Engineer: What is the target, and where is its site?

Analyst: It is a DUF3836 domain-containing protein from Bacteroides sp. The site spans a face of β-strands, a short helical stretch and nearby loops.

Engineer: Here is the target sequence, which may be just one domain of the protein: MRIFLVIMALNLLLCSPVRAQSLIGMPKEQVTELIKKEYTDFRKDQSVMKQRFNYLKYVNGKQTKTWIAYFSDEDLCTGTKLVCDYSEYDEMLDELDSKYRRTGDREWEYLRGTDTLNVSLTREEWYFVIRERKRKSAN

And here is the starting design, a 77-residue minibinder: MVKKMNADELEREFLKRYRRGEGYSPEMVENAMKLSEEELDELIDRILGSLSDEEYEEYGEDAIQFRVETKIRLRKQ

Predicted starting complex, target first:
Amino acid sequence: MRIFLVIMALNLLLCSPVRAQSLIGMPKEQVTELIKKEYTDFRKDQSVMKQRFNYLKYVNGKQTKTWIAYFSDEDLCTGTKLVCDYSEYDEMLDELDSKYRRTGDREWEYLRGTDTLNVSLTREEWYFVIRERKRKSAN
Amino acid sequence: MVKKMNADELEREFLKRYRRGEGYSPEMVENAMKLSEEELDELIDRILGSLSDEEYEEYGEDAIQFRVETKIRLRKQ
């Protein structure tokens, strides 16, 4: 009985990737592997070659999403930006509302252990942007 | 009328506006859309390469966004 419950609990954790798969805090090499293995529609965009600017950029096959991950000097992800064509708007809004706790107009949060991640959506004329970053705890 | 700016002028305008606390403008995007893909990539590399470490921290993300927005606009033509 106890072994079965532990196995079920581990499987449930593995089957909930959205809550376990925020890129924030993840090493750059791990982000590269994760996207390569689990977000196979995204291709790495190598159009800007400045080595000291520490980021990764991916574009999906339809070119409706550009996913950017920023890294500290220690190669840990500090934030992400997803730049989306408006054709994605209704689907992305539904996804944000279903997966995160809404905290305001176009703002959400995601609780991960002792950390809180802030998620925001900003509308621009030609696209919208979803940003994720760690909430600053020093209020 | 959109003010005409070549790649060298766009680089200078980007830095000038950001020193004043302003972002890149729609006019800059319109001009960037006229560059070839190679010219656009070279422009963004030059902007990123010309930033001090402090400027890189403040403006680097917006230089990347400038390219991303330009490419989005091109796809919608």
């Amino acid at each position: 009985m106890r072994i079965f419950l532990v196995i079920m609990a581990l499987n449930l954790l593995l089957c909930s990737p959205v809550r376990a798969q925020s890129l924030i805090g993840m090493p750059k090499e791990q982000v590269t592997e994760l996207i390569k293995k689990e977000y196979t529609d995204f291709r790495k965009d190598q159009s800007v070659m400045k080595q000291r600017f520490n980021y990764l950029k991916y574009v999906n096959g339809k070119q409706t999403k550009t996913w950017i991950a920023y890294f500290s000097d220690e190669d840990l992800c500090t934030g992400t930006k997803l730049v989306c064509d408006y054709s994605e708007y209704d689907e992305m809004l539904d996804e944000l509302d279903s997966k995160y706790r809404r905290t305001g107009d176009r703002e959400w949060e995601y609780l991960r252990g002792t950390d809180t991640l802030n998620v925001s959506l900003t509308r621009e004329e030609w696209y919208f942007v979803i940003r994720e970053r760690k909430r600053k705890s020093a209020n | 009328m959109v003010k005409k700016m070549n790649a060298d002028e766009l680089e200078r305008e980007f830095l000038k506006r950001y020193r004043r606390g302003e972002g890149y403008s729609p006019e800059m995007v319109e001009n960037a859309m006229k560059l070839s893909e190679e010219e656009l990539d070279e422009l963004i590399d030059r902007i990123l390469g010309s930033l001090s470490d402090e400027e890189y921290e403040e403006y680097g993300e917006d230089a990347i966004q400038f390219r991303v927005e330009t490419k989005i606009r091109l796809r919608k033509q």

Analyst: The binder meets the site mainly through its fourth helix, with help from the third. Every structure and outcome here is computed, and none comes from a laboratory measurement.

Engineer: How would Gln65→Glu in the binder change the interaction with the target?

Analyst: It is predicted to weaken it. Gln65, on helix 4, hydrogen-bonds to the target's Lys81 and Tyr127, whereas the glutamate variant has no reliable pose. An acid beside a lysine looks attractive, but it cannot donate hydrogen bonds and costs more to bury, which may explain why the amide does better.

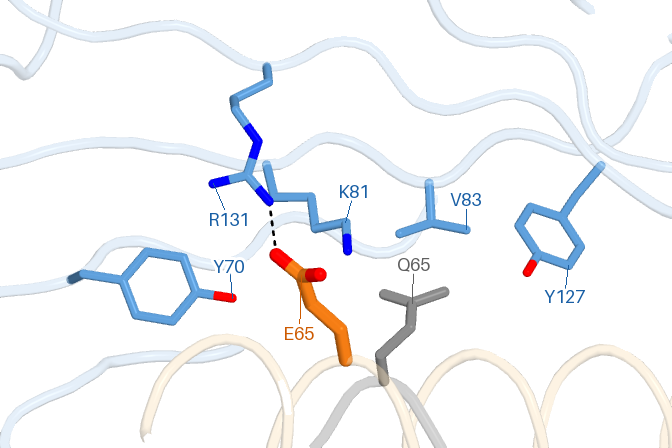
Gln65→Glu near the target's Lys81 and Tyr127, with the old side chain in gray, the new one in orange and target residues in blue. Throughout, dashed lines are the polar contacts of just the one model drawn; only those that persist from model to model count as bonds in the text.

Engineer: Does Glu61→Met leave binding unchanged?

Analyst: No, predicted binding goes down. The binder's Glu61, also on helix 4, rests against the target's Tyr70 and Lys81 and forms a salt bridge with that lysine. Methionine offers similar reach without the charge, and no dependable complex emerges, which suggests the charge matters.

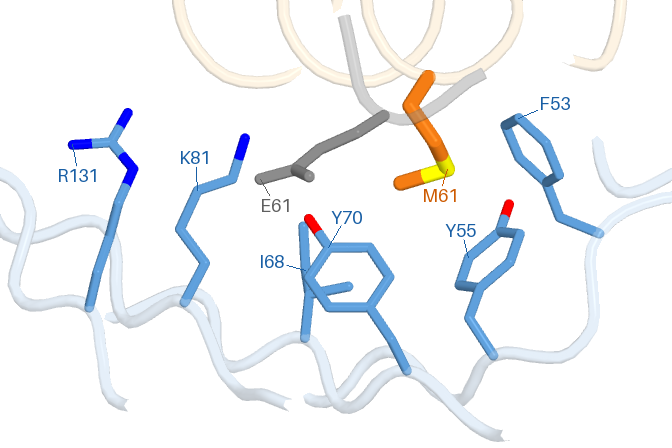
Glu61→Met beside the target's Phe53, Tyr70, Lys81 and Arg131.

Engineer: Does the Glu61→Asp variant lose or gain affinity relative to the incumbent?

Analyst: Neither, as modelled, so the starting design remains the incumbent. Aspartate keeps the salt bridge to the target's Lys81 and hydrogen-bonds to Tyr70 in place of packing against it. A shorter side chain seems acceptable provided it is still acidic.

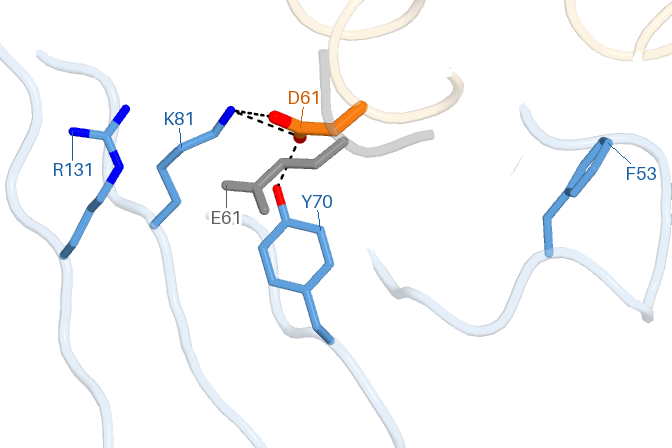
Glu61→Asp with the target's Phe53, Tyr70, Lys81 and Arg131.

Engineer: Is Glu61→Leu a favourable change for binding?

Analyst: No, it is predicted to be unfavourable, and the binder's placement becomes uncertain. Leucine might suit the target's Tyr70, but it cannot pair with Lys81. As with methionine, hydrophobic surface appears to be a poor substitute for the carboxylate.

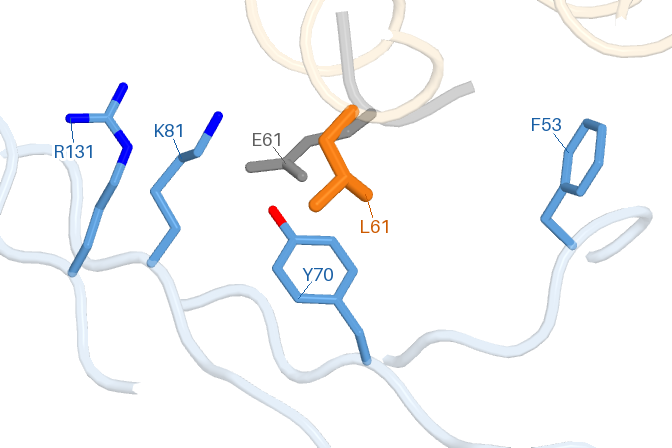
Glu61→Leu near the target's Phe53, Tyr70, Lys81 and Arg131.

Engineer: What would Asp45→Asn, on the binder's helix 3, do to the interaction?

Analyst: It likely wouldn't change it in the prediction, so the incumbent stays. The aspartate only grazes the target's Val48 and Lys50, while asparagine settles against Val48. The two are nearly the same shape, and the charge seems to contribute little in this design.

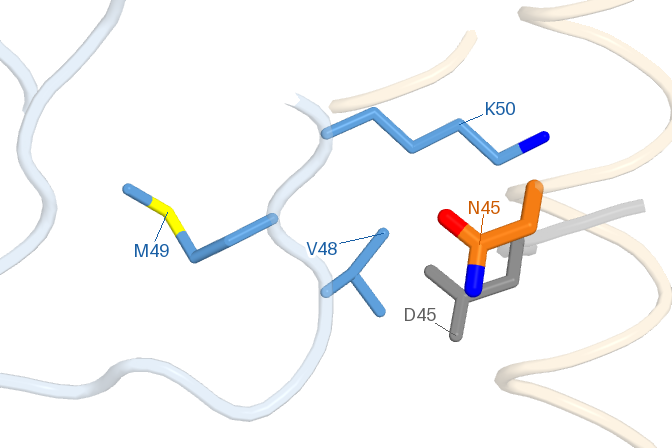
The binder's Asp45→Asn beside the target's Val48, Met49 and Lys50.

Engineer: Is binding unchanged by Val68→Tyr?

Analyst: No, it is expected to fall. The binder's Val68, on helix 4, nestles against Thr66 and Val83 on the target's strands. With tyrosine there is no trustworthy pose. The large ring probably cannot fit where the helix lies so close to the sheet.

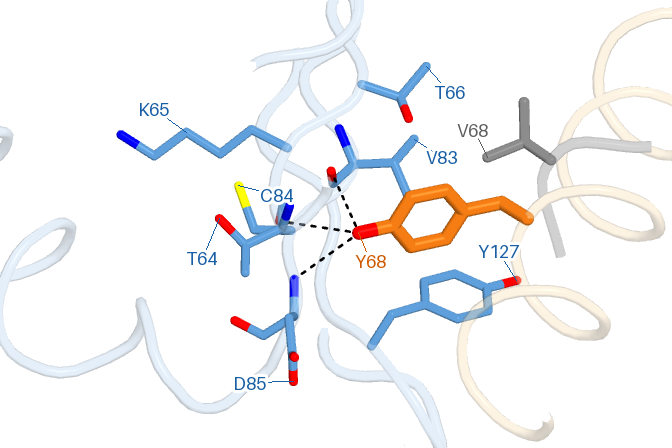
Val68→Tyr among the target's Thr66, Val83, Asp85 and Tyr127.

Engineer: Does the Tyr56→Glu variant lose or gain affinity?

Analyst: It gains predicted affinity and becomes the incumbent. On helix 4, tyrosine packs against the target's Phe53 and hydrogen-bonds to the backbone of Arg52. Glutamate retains the packing but loses the hydrogen bond. Meanwhile the binder's Glu61 leaves the target's Lys81 for a salt bridge with Arg133. The ring is evidently dispensable, though the contacts don't clearly explain the gain.

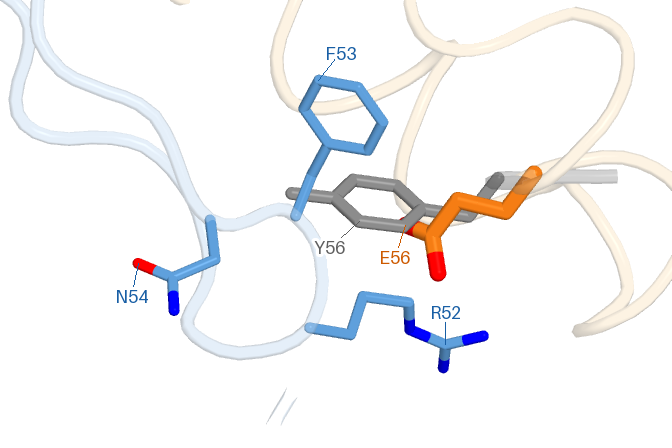
Tyr56→Glu next to the target's Arg52, Phe53 and Asn54.

Engineer: Would Lys71→Glu be favourable for binding?

Analyst: Yes, it is modelled as favourable, and it joins Glu56 in the incumbent. Lys71, on helix 4, has no lasting contact with the target, while glutamate forms a salt bridge with the target's Lys57. It also sits near the target's Asp45, a like charge, and the binder's Arg67 loses its bridge to that aspartate. The new pairing appears to outweigh both costs.

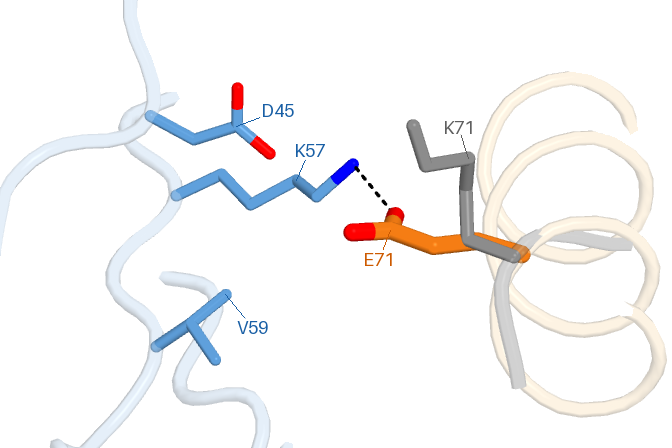
Lys71→Glu with the target's Asp45, Lys57 and Val59.

Engineer: How would Arg67→Ser affect the interaction?

Analyst: It would weaken it, according to the prediction. The binder's Arg67, on helix 4, lies close to the target's positive Lys57, so removing it might seem helpful. But serine makes no stable contact, and the binder's Asp41 comes away from the target's Ser47, although the binder's Ile64 gains packing on the target's Ile68. The long arginine may help support this edge of the interface.

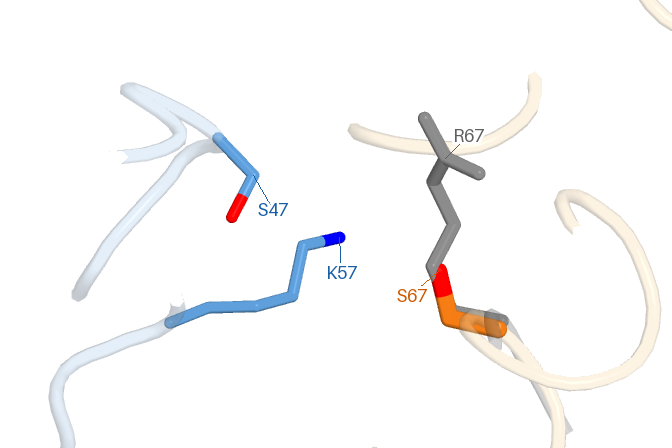
Arg67→Ser near the target's Ser47 and Lys57.

Engineer: Does Arg19→Leu leave binding as it is?

Analyst: No, predicted binding drops sharply. Neither side chain at this helix 1 position holds a contact with the target, yet the pose shifts. The binder's Asp41 loses the target's Ser47, and its Leu48 and Glu61 both lose Phe53. Its Glu42 approaches the target's like-charged Glu125, while its Ile64 picks up the target's Ile68 and Tyr70. The effect is presumably indirect, perhaps through how the binder's helices sit together.

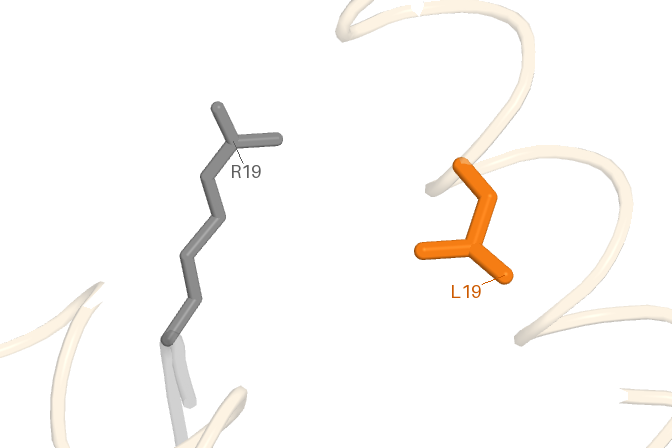
Arg19→Leu with the two binders superimposed and no target residue close enough to be drawn.

Engineer: Is affinity lost or gained with Glu56→Ile?

Analyst: A great deal is lost in the prediction. The binder's Glu56 lies against the target's Phe53, and isoleucine might seem a natural partner for that ring, but no convincing complex forms. Its β-branched shape may fit poorly, or the position may need the polar tip that tyrosine and glutamate both have.

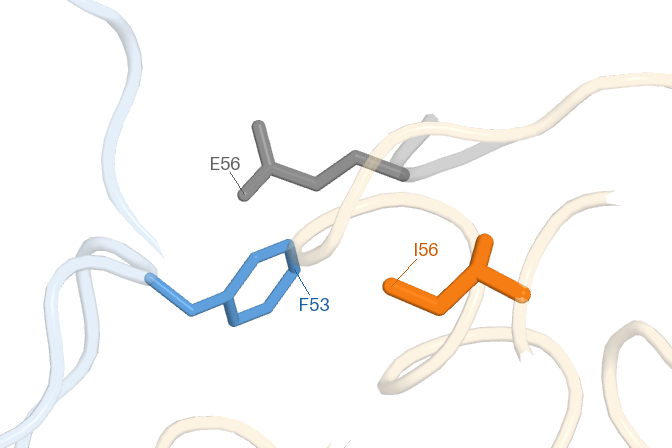
Glu56→Ile by the target's Phe53, with the variant overlaid on the earlier pose.

Engineer: Is the binder's Asp45→His a favourable replacement?

Analyst: No, it is computed to be unfavourable. In the incumbent, this aspartate just brushes the target's Lys50 and Arg52, whereas histidine packs against Lys50, so closer contact brings no benefit. Since asparagine was tolerated in an earlier design, the ring's bulk may matter more than the missing charge.

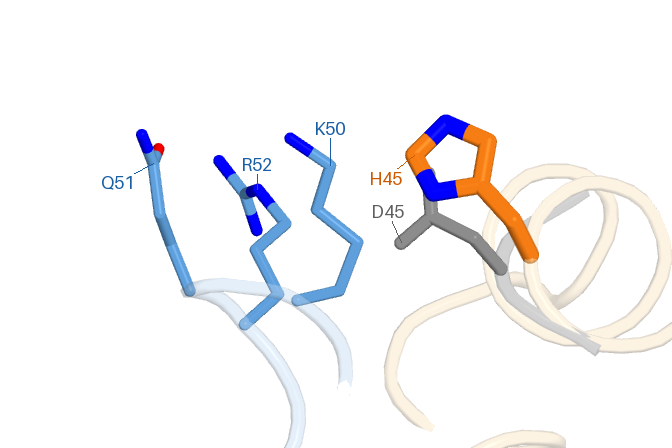
The binder's Asp45→His beside the target's Lys50, Gln51 and Arg52.

Engineer: How would Arg73→Gln alter the interaction?

Analyst: It is predicted to weaken it greatly. Both side chains, on helix 4, pack against the target's Trp126, but with glutamine the binder also loses Asp41's contact with Ser47 and Glu61's salt bridge to Arg133. Arginine can lay its flat, positive end over a tryptophan ring, and that may steady the whole binder in a way glutamine cannot.

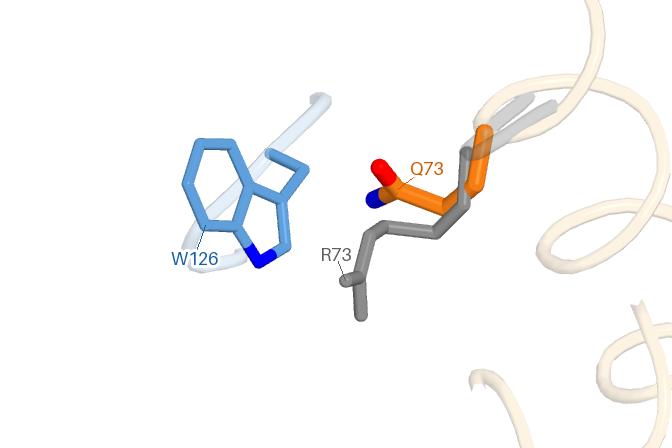
Arg73→Gln against the target's Trp126.

Engineer: Does binding stay the same with Glu61→Trp?

Analyst: No, expected binding falls steeply. By now the binder's Glu61 packs against the target's Phe53 and Tyr70 and pairs with Arg133. Tryptophan removes the charge and adds considerable bulk, leaving no credible pose. Despite the aromatic neighbours, this again points to a need for an acid.

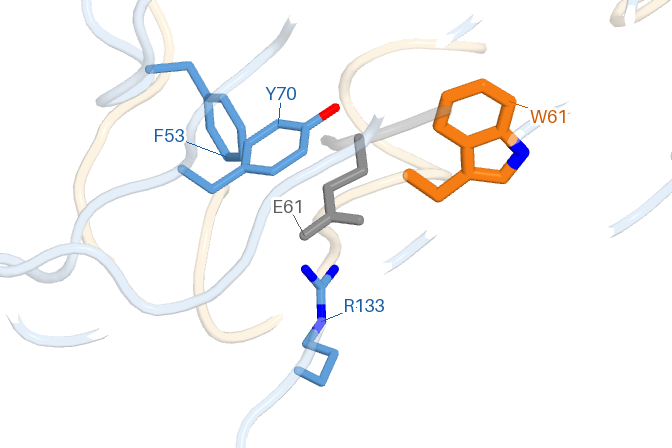
Glu61→Trp near the target's Phe53, Tyr70 and Arg133, with the variant overlaid on the earlier pose.

Engineer: Does the Arg75→Asn variant lose or gain affinity against the incumbent?

Analyst: It loses heavily in predicted affinity. The binder's Arg75, late in helix 4, lies along the target's loop residue Gln63 and hydrogen-bonds to its backbone. Asparagine keeps no regular contact, probably because it is too short. The binder's Val68 also parts from the target's Thr66, and its Asp41 from Ser47.

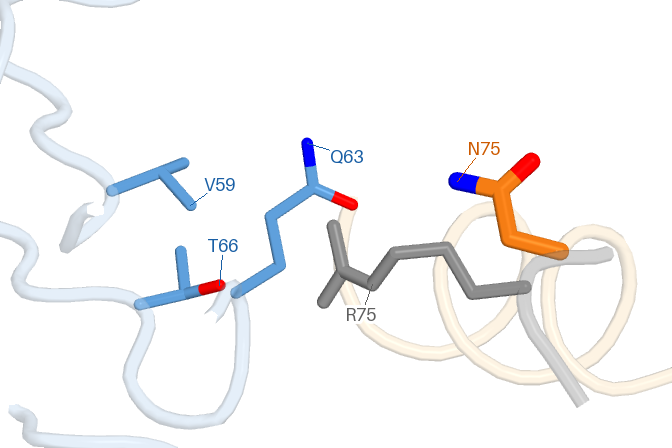
Arg75→Asn with the target's Val59, Gln63 and Thr66.

Engineer: Is Glu56→Lys favourable for binding the target?

Analyst: Yes, the prediction favours it, and it becomes the incumbent. Lysine keeps the packing on the target's Phe53 and restores the hydrogen bond to the Arg52 backbone, while the binder's Ile64 gains contact with the target's Ile68. Since opposite charges both outdo tyrosine and isoleucine, a flexible chain with a polar end seems to count most, and lysine can also donate a hydrogen bond.

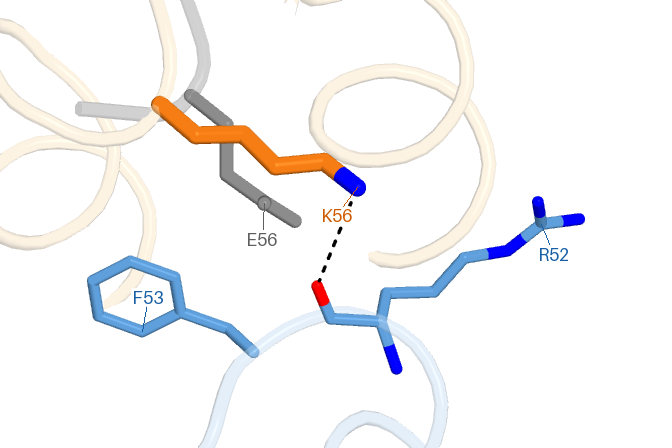
Glu56→Lys beside the target's Arg52 and Phe53.

Engineer: Which design is best overall?

Analyst: The one carrying Tyr56→Lys + Lys71→Glu, which is predicted to bind far better than the start, with a confidently modelled interface. Its sequence is: MVKKMNADELEREFLKRYRRGEGYSPEMVENAMKLSEEELDELIDRILGSLSDEEKEEYGEDAIQFRVETEIRLRKQ

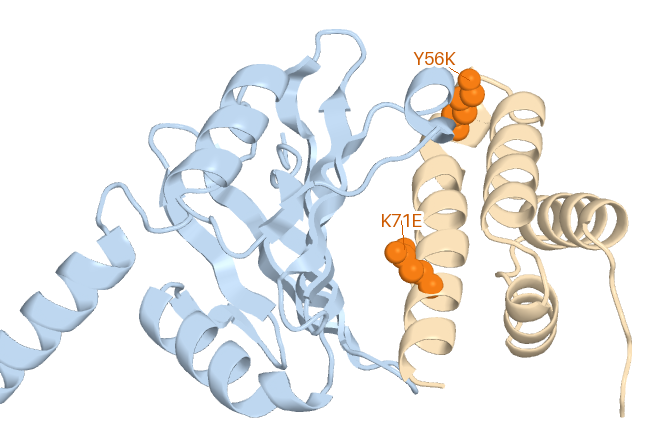
The whole final complex, with the target in pale blue, the binder in pale orange and the side chains that differ from the start as orange spheres.

Engineer: So what does this target want from a binder?

Analyst: The predictions favour a helix lying along the target's strands with a compact hydrophobic centre. The binder's Val68 sits on Thr66 and Val83, flanked by Ile64 on Phe53, Tyr55, Ile68 and Tyr70, and by Ile72 on Val83 and Tyr127.

Around that centre, they favour an acid at binder position 61, where the target offers Lys81, Arg133 or, in the final design, Arg131, and glutamate at 71 facing Lys57. Position 65 prefers glutamine for its hydrogen bonds to Lys81 and Tyr127. At one end, lysine at 56 spans the target's Phe53 and the Arg52 backbone. At the other, arginines at 73 and 75 meet Trp126 and Gln63. The binder's Glu69 also hydrogen-bonds to Tyr127, and its Lys76 pairs with Asp85, though neither is varied here.

The predictions argue against hydrophobic residues at binder position 61, isoleucine at 56, an acid at 65, rings at 45 or 68, and shorter replacements for the arginines at 67, 73 and 75. They also favour keeping the binder's Arg19, even though it lies away from the interface.